# Designing a minibinder against a SnoaL-like protein

The target is a SnoaL-like domain-containing protein from Actinomycetes.

Target sequence: MTITADDRAAISELLAMHGHLIDAGELDRLDEVLTPDAIYDVTDLGAAPLVGVAACREAALALGEGNPLGHHVTNIVITESTPGRVFARSKGIGVNTDGTTGTVTYEDTITRSPAGWRISHRKVIARRAPLGG

Starting binder sequence: NELLDFLASFSDEELEEIMETLQEEGPAFNLLVQLYRETEKFEDEHVKDGKGTEESEEQYERYRRVLRVTQKVVGKVFHL

Computed backbone of the complex, before any changes:
């Protein structure tokens, strides 16, 4: 409720830019969308949290050819906001090289920095069964 | 590297089965990162910057094969 329409648009572009950077292999630019100490919480996927933008970059490199061709974000809803901190929920959709797709829910904490909005915490929630399963 | 040598002893199909089983139990991504780091370390120590021999380059390719199979399995469900 306390952020501007311009802030809302910037947050939507932030979330979209993350997918563009990964897909283009521009991993050195991930600090444009993540804080240096961002937590990428992949524990629902069975992994330890990724702590810091360097760990996120390494994870993308480790996945290598196993990365999706396309990282798409949709269904962005800002669920809470204060002047410097936003909570957002969205869907992550991966389009794999074999034509299959995967879907997750992102629960993001997004913080304002001097350089703009950045993701400071992302929880990745697996979707394994329909209707809440 | 003992883990990479062990995994490299399996066929692609056997590796896929092993990694699919680990993925169902949860920690396969953590293993992938470990394999990636060890493969990078081997390249740095034995292949890169003119250090390569026929033997080390062949061993590196065996490690790269393990990595590629693991990436295939983990990447199907692990979307960053």
């Amino acid at each position: 409720m306390t952020i501007t329409a311009d802030d809302r648009a910037a947050i939507s572009e932030l979330l979209a830019m993350h997918g563009h950077l990964i897909d283009a292999g521009e991993l050195d630019r991930l600090d444009e969308v993540l804080t240096p100490d961002a937590i990428y919480d992949v524990t629902d996927l069975g992994a330890a949290p990724l702590v810091g933008v360097a760990a996120c970059r390494e994870a993308a490199l480790a996945l290598g050819e196993g990365n999706p061709l396309g990282h798409h974000v949709t269904n962005i809803v800002i669920t809470e906001s204060t002047p410097g901190r936003v909570f957002a929920r969205s869907k992550g959709i991966g389009v794999n090289t074999d034509g299959t797709t995967g879907t997750v829910t992102y629960e993001d904490t997004i913080t304002r920095s001097p350089a703009g909005w950045r993701i400071s915490h992302r929880k990745v929630i697996a979707r394994r069964a329909p209707l809440g399963g | 590297n003992e883990l990479l040598d062990f995994l490299a002893s399996f066929s692609d199909e056997e590796l896929e089965e092993i990694m699919e089983t680990l993925q169902e139990e949860g920690p396969a991504f953590n293993l992938l990162v470990q394999l990636y780091r060890e493969t990078e370390k081997f390249e740095d120590e034995h292949v890169k910057d003119g250090k390569g021999t026929e033997e080390s380059e062949e061993q590196y390719e065996r490690y790269r094969r393990v990595l590629r199979v693991t990436q295939k399995v983990v990447g199907k469900v692990f979307h960053l």

All the structures and outcomes described here are computed predictions, and none is an experimental measurement.

1. The first design makes two changes in binder helix 3, F29W and Y36A, and the modelled interaction gets weaker. Trp29 meets the same target residues as the original phenylalanine: Ala47, Ala59 and Leu63. Tyr36, however, covers the target's Glu58, Leu61 and Ala62, while alanine reaches only Ala62. That lost coverage is a plausible cost, though the tryptophan may contribute. The starting binder remains the baseline.

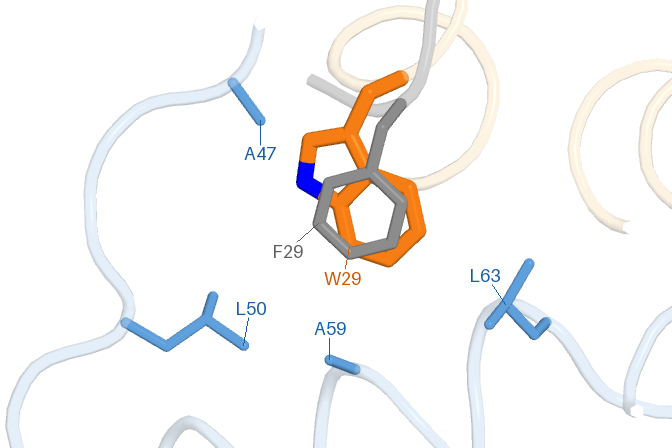
F29W beside target Ala47, Leu50, Ala59 and Leu63, with the old side chain gray, the new one orange and the target's residues blue. Here and below, any dashes link polar atoms that lie close in one sampled model; a bond that most other predictions lack is treated as absent in the text.

2. F29Y in helix 3 comes with Q71N in helix 4, and the modelled interaction gets much weaker. In the baseline, Phe29 sits on a nonpolar patch and Gln71 hydrogen bonds to the backbone of target Ala62. The variant cannot be placed reliably on the target, so a buried hydroxyl or an amide that falls short can only be guesses at the cause.

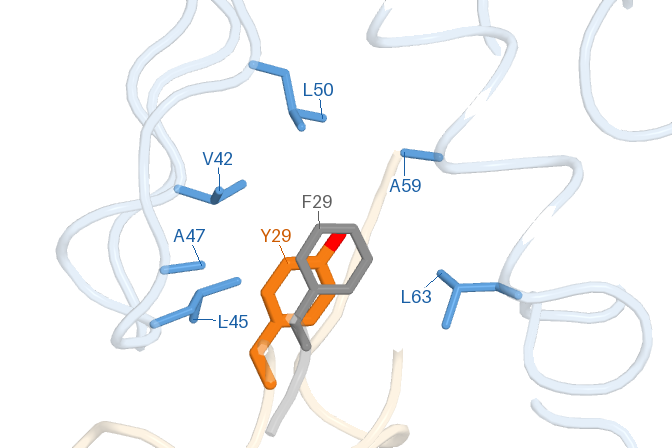
F29Y among target Val42, Leu45, Ala47, Leu50, Ala59 and Leu63.

3. With V33I in helix 3 and L80F at the binder's C-terminus, the modelled interaction is essentially unchanged. Ile33 picks up target Ala59. Phe80 leaves the target's Ala59 and Leu63 for Val42, Leu45, Tyr106 and Val124, and its backbone bonds to His71 instead of Tyr40 and Tyr106. Binder His79 also loses its hydrogen bond to target Asn96. Gains and losses seem to cancel, and neither change is kept.

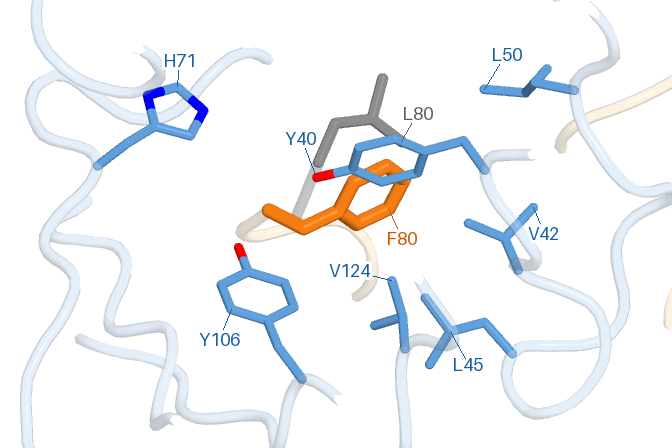
L80F with target residues including Tyr40, Val42, Leu45, His71 and Tyr106.

4. Pairing F29Y with L32R, both in helix 3, makes the modelled interaction far weaker. The baseline's Leu32 lies against target Ala62 and Leu63, whose side chains offer nothing to a charge. No dependable binding position emerges, so the new contacts are unknown. Sharing F29Y with design 2 casts suspicion on the tyrosine, but it is never tested alone.

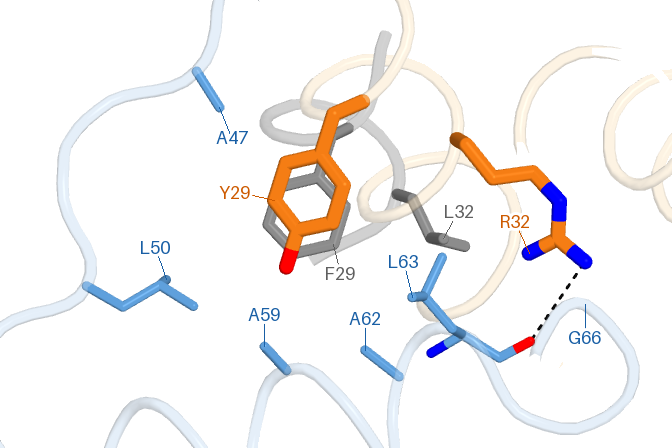
F29Y and L32R near target Ala47, Ala59, Ala62 and Leu63.

5. Next come N30E in helix 3 and H79F in the binder's tail. The modelled interaction gets stronger. Glu30 preserves the hydrogen bond to the backbone of target Ala48. Phe79 gives up histidine's bond to target Asn96, but keeps Pro68, Gly94 and Gly102 and spreads onto Gly92, Ile93, Thr103 and Val104. Glycines leave a strand's surface open, which probably suits a flat, nonpolar ring. The two changes share the credit and both enter the baseline.

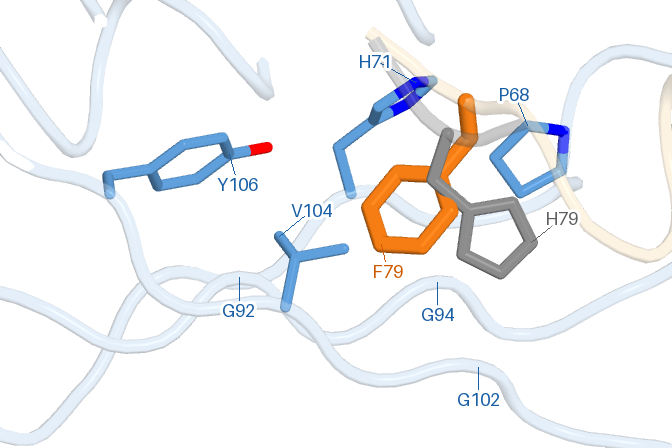
H79F alongside target Pro68, Gly92, Gly94, Gly102 and Val104.

6. Adding Q71R in helix 4 and L80I in the tail strengthens the modelled interaction. Arg71 retains the hydrogen bond to the target backbone at Ala62, adds one at Leu61 and forms a salt bridge with Glu65, as its length and positive charge allow. Ile80 stays against target Tyr40 and Ala59 but covers less than leucine, and its backbone trades Tyr106 for His18 while still bonding to Tyr40. The arginine's gains are suggestive, though its effect is not isolated. This design becomes the baseline.

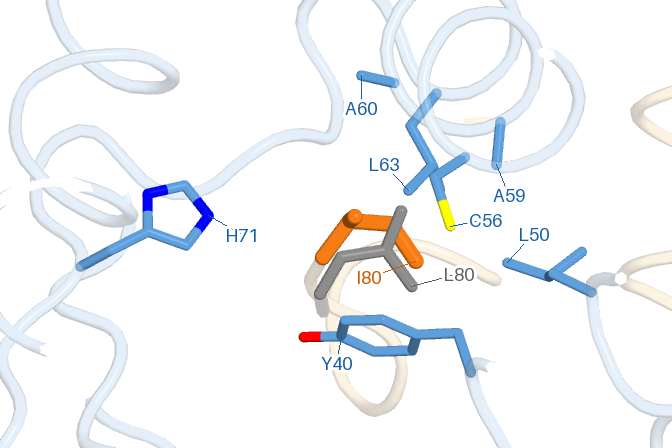
L80I surrounded by target residues including Tyr40, Leu50, Ala59 and Leu63.

7. G26D, in the loop before helix 3, and R65E, in helix 4, leave the modelled interaction much weaker. Gly26 only brushes target Gly46 and Ala47, and neither Arg65 nor the new residues make lasting contact. The contacts do not explain the drop. Perhaps the loop needs glycine's flexibility, or the added negative charge is unwelcome.

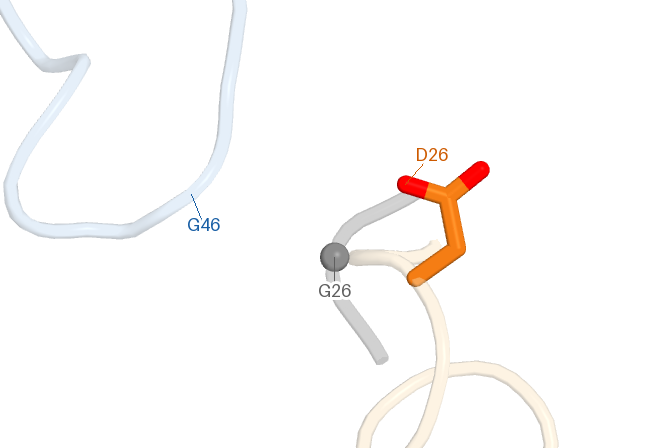
G26D shown with target Gly46.

8. The changes here are E30S in helix 3 and F78E in the tail, and the modelled interaction weakens sharply. Ser30 loses the hydrogen bond to target Ala48. Phe78 nestles among the target's Val42, Leu45, Ala47 and Leu63, whereas glutamate keeps only Leu45. A carboxylate is costly to remove from water, so it is probably a poor match for this greasy patch.

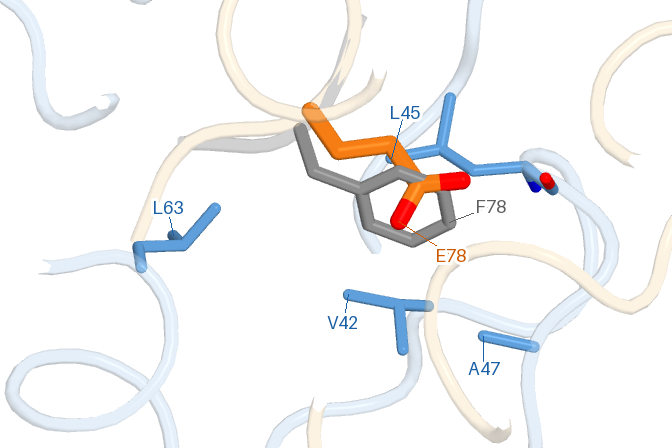
F78E next to target Val42, Leu45, Ala47 and Leu63.

9. Helix 3 takes L32P and R37G, giving a much weaker modelled interaction. Pro32 keeps target Leu63 but loses Ala62, and Gly37 cannot replace arginine's salt bridge to target Glu58. The bridge from binder Arg71 to target Glu65 also disappears, and new contacts from binder Val33 and Lys76 do not compensate. Proline and glycine both tend to destabilize helices, which may add to the damage.

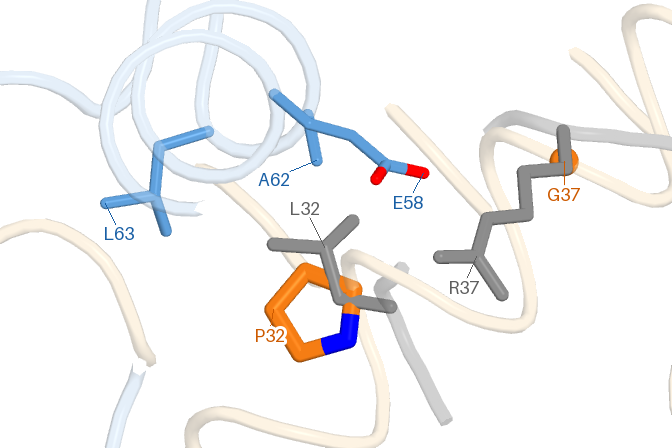
L32P and R37G opposite target Glu58, Ala62 and Leu63.

10. After F79M and I80L in the tail, the modelled interaction holds about steady. Met79 covers most of phenylalanine's patch, missing target Gly102. Leu80 regains target Ala60 and Leu63, and its backbone bonds to Tyr106 in place of His18 and Tyr40. Both positions appear to tolerate some variety in nonpolar side chains. The baseline keeps Phe79 and Ile80.

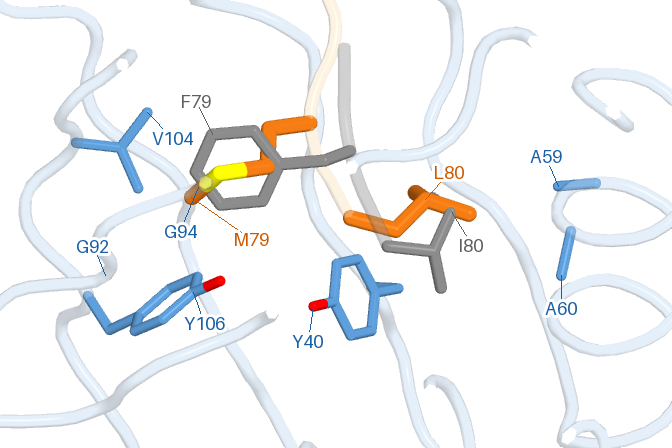
F79M and I80L with target Tyr40, Ala59, Gly92, Gly94, Val104 and Tyr106.

11. E30L in helix 3 joins V74W in helix 4, and the modelled interaction becomes far weaker. Leucine's side chain cannot hydrogen bond to target Ala48, and contact with Ala47 goes too. Trp74, for all its bulk, only grazes target Leu63, as valine does. The lost bond may matter, as may the difficulty of accommodating tryptophan.

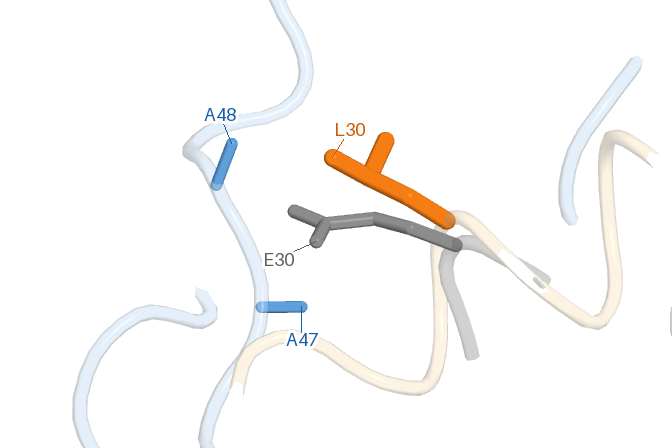
E30L near target Ala47 and Ala48.

12. Combining F29R in helix 3 with F78Q in the tail greatly weakens the modelled interaction. In the baseline, both rings lean on target Ala47 and Leu63 and their nonpolar neighbors. The variant's placement is too uncertain to give contacts, but these polar replacements likely strip out much of the interface's hydrophobic core.

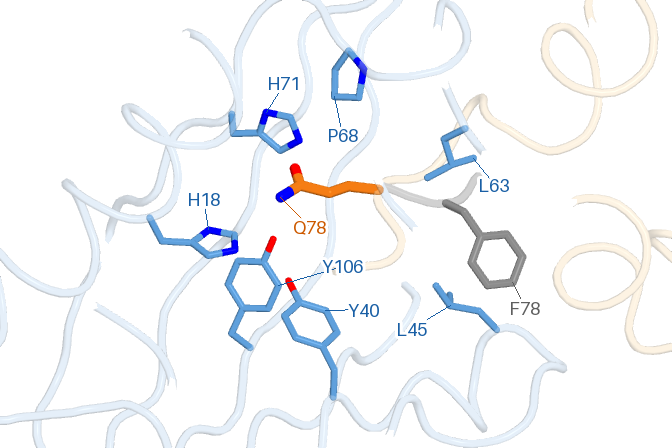
F78Q, with the variant overlaid on the baseline's pose, amid target residues including Tyr40, Leu45, Leu63 and Tyr106.

13. R37H in helix 3 and F78W in the tail produce a weaker modelled interaction. Histidine, shorter and mostly uncharged, hardly reaches target Glu58, so that salt bridge is lost. Trp78 holds the target's Val42, Leu45 and Ala47 but lets go of Leu63. Either loss could be responsible, and a new bridge from binder Lys76 to target Asp98 does not make up the difference.

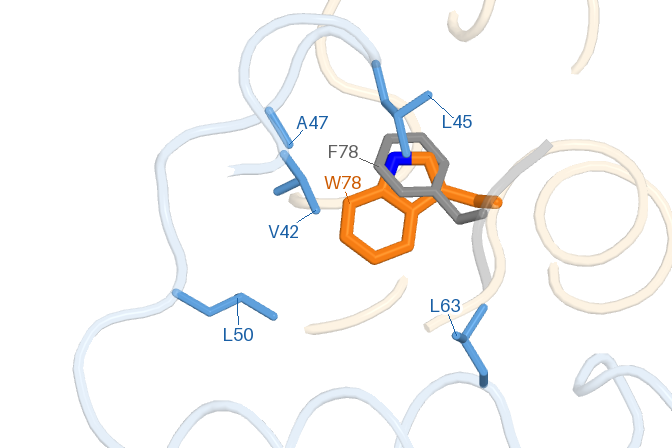
F78W among target Val42, Leu45, Ala47, Leu50 and Leu63.

14. This design carries L32E in helix 3 and I80M in the tail. Its modelled interaction is much weaker. Met80 keeps isoleucine's contacts and adds target Leu50 and Cys56, while Glu32 largely withdraws from target Ala62 and Leu63. Putting a charge in place of leucine therefore looks the likelier problem.

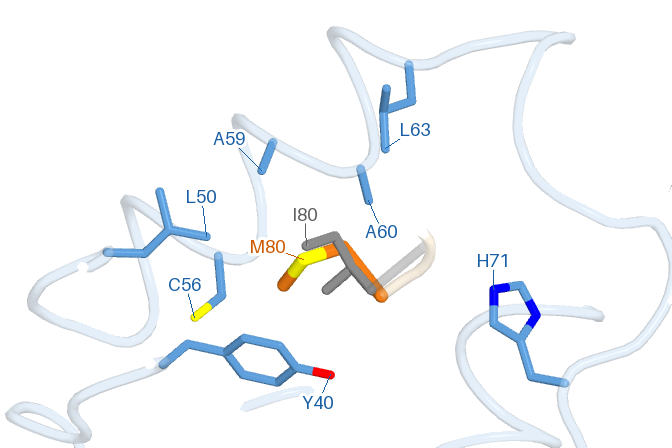
I80M with target residues including Tyr40, Leu50, Cys56 and Ala59.

15. With F29L and V33W, a turn apart in helix 3, the modelled interaction gets far weaker. Leu29 shifts from the target's Leu50, Ala59 and Leu63 toward Val42 and Leu45, and Trp33 settles on Ala59 and Ala62. Binder Leu32 loses target Ala62, and binder Arg37 loses its salt bridge. Although binder Arg71 gains a hydrogen bond, the redistributed bulk seems to unseat helix 3.

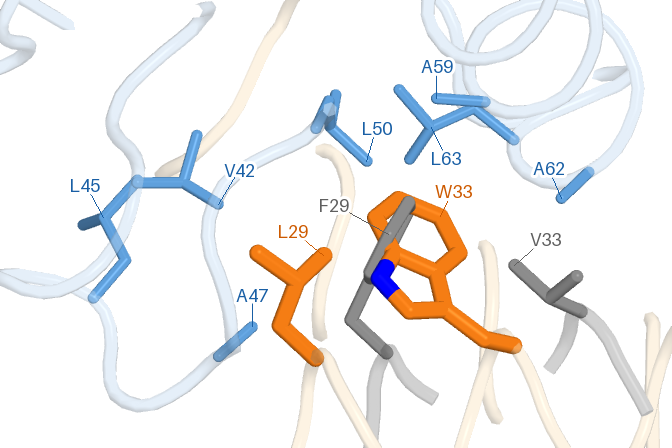
F29L and V33W facing target Val42, Leu45, Ala47, Ala59, Ala62 and Leu63.

16. E30N restores the original residue in helix 3 while F79Q alters the tail, and the modelled interaction weakens. Asn30 now only skims target Ala48. Gln79 hydrogen bonds to the backbone of target Gly94 but gives up the ring's broad contact, and binder Ile80 loses its bond to target Tyr40. A polar link appears to be a poor trade for nonpolar coverage.

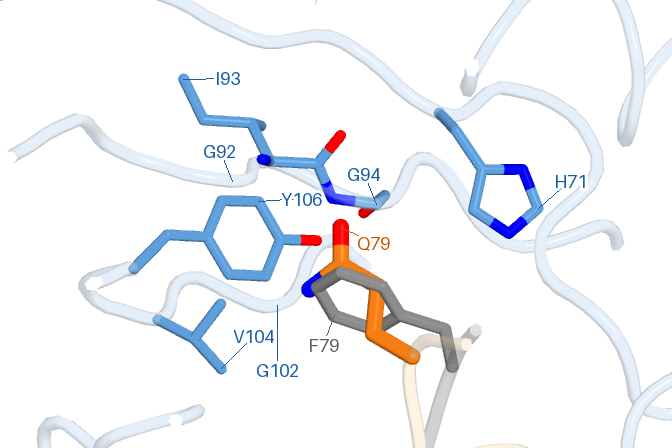
F79Q beside target Gly92, Ile93, Gly94, Gly102 and Val104.

The best binder overall is design 6, which carries N30E, Q71R, H79F and L80I. Its modelled interaction is much stronger than the starting binder's, and its interface is predicted with confidence.

Final binder sequence: NELLDFLASFSDEELEEIMETLQEEGPAFELLVQLYRETEKFEDEHVKDGKGTEESEEQYERYRRVLRVTRKVVGKVFFI

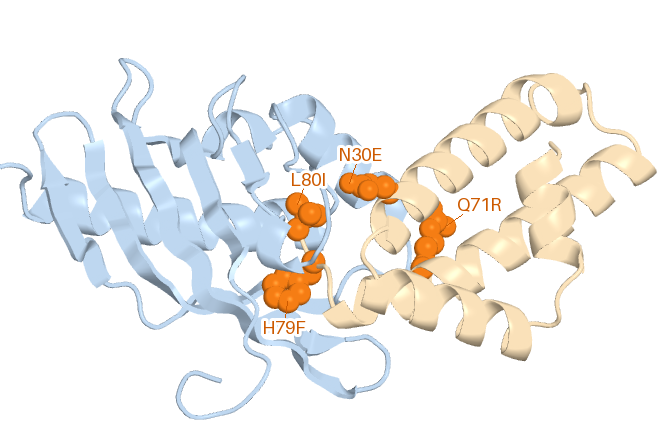
The final complex, with the target pale blue, the binder pale orange and the side chains that differ from the start as orange spheres.

What does this target want from a binder? The changes come in pairs, so lessons about single positions are inferences. The predictions favor a nonpolar core of binder Phe29, Leu32 and Phe78, gathered around target Leu63 and reaching the loop that holds Val42, Leu45 and Ala47. In the tail, they favor phenylalanine or methionine at position 79, over the target's glycine-rich strands, and a hydrophobic residue such as isoleucine or leucine at 80, with its backbone available for hydrogen bonds.

Around that core, the predictions favor polar side chains with specific partners: binder Glu30 for the backbone of target Ala48, binder Arg37 for target Glu58, and binder Arg71 for target Glu65 and the nearby backbone. Binder Tyr36 appears worth keeping for its coverage of the target's helix. They disfavor charged or polar replacements at binder positions 29, 32, 78 and 79, helix-breaking residues in helix 3, and moving bulk from position 29 to 33. Even binder Gly26 and Arg65 deserve caution, since making both acidic greatly weakens the modelled interaction although they have little or no contact with the target.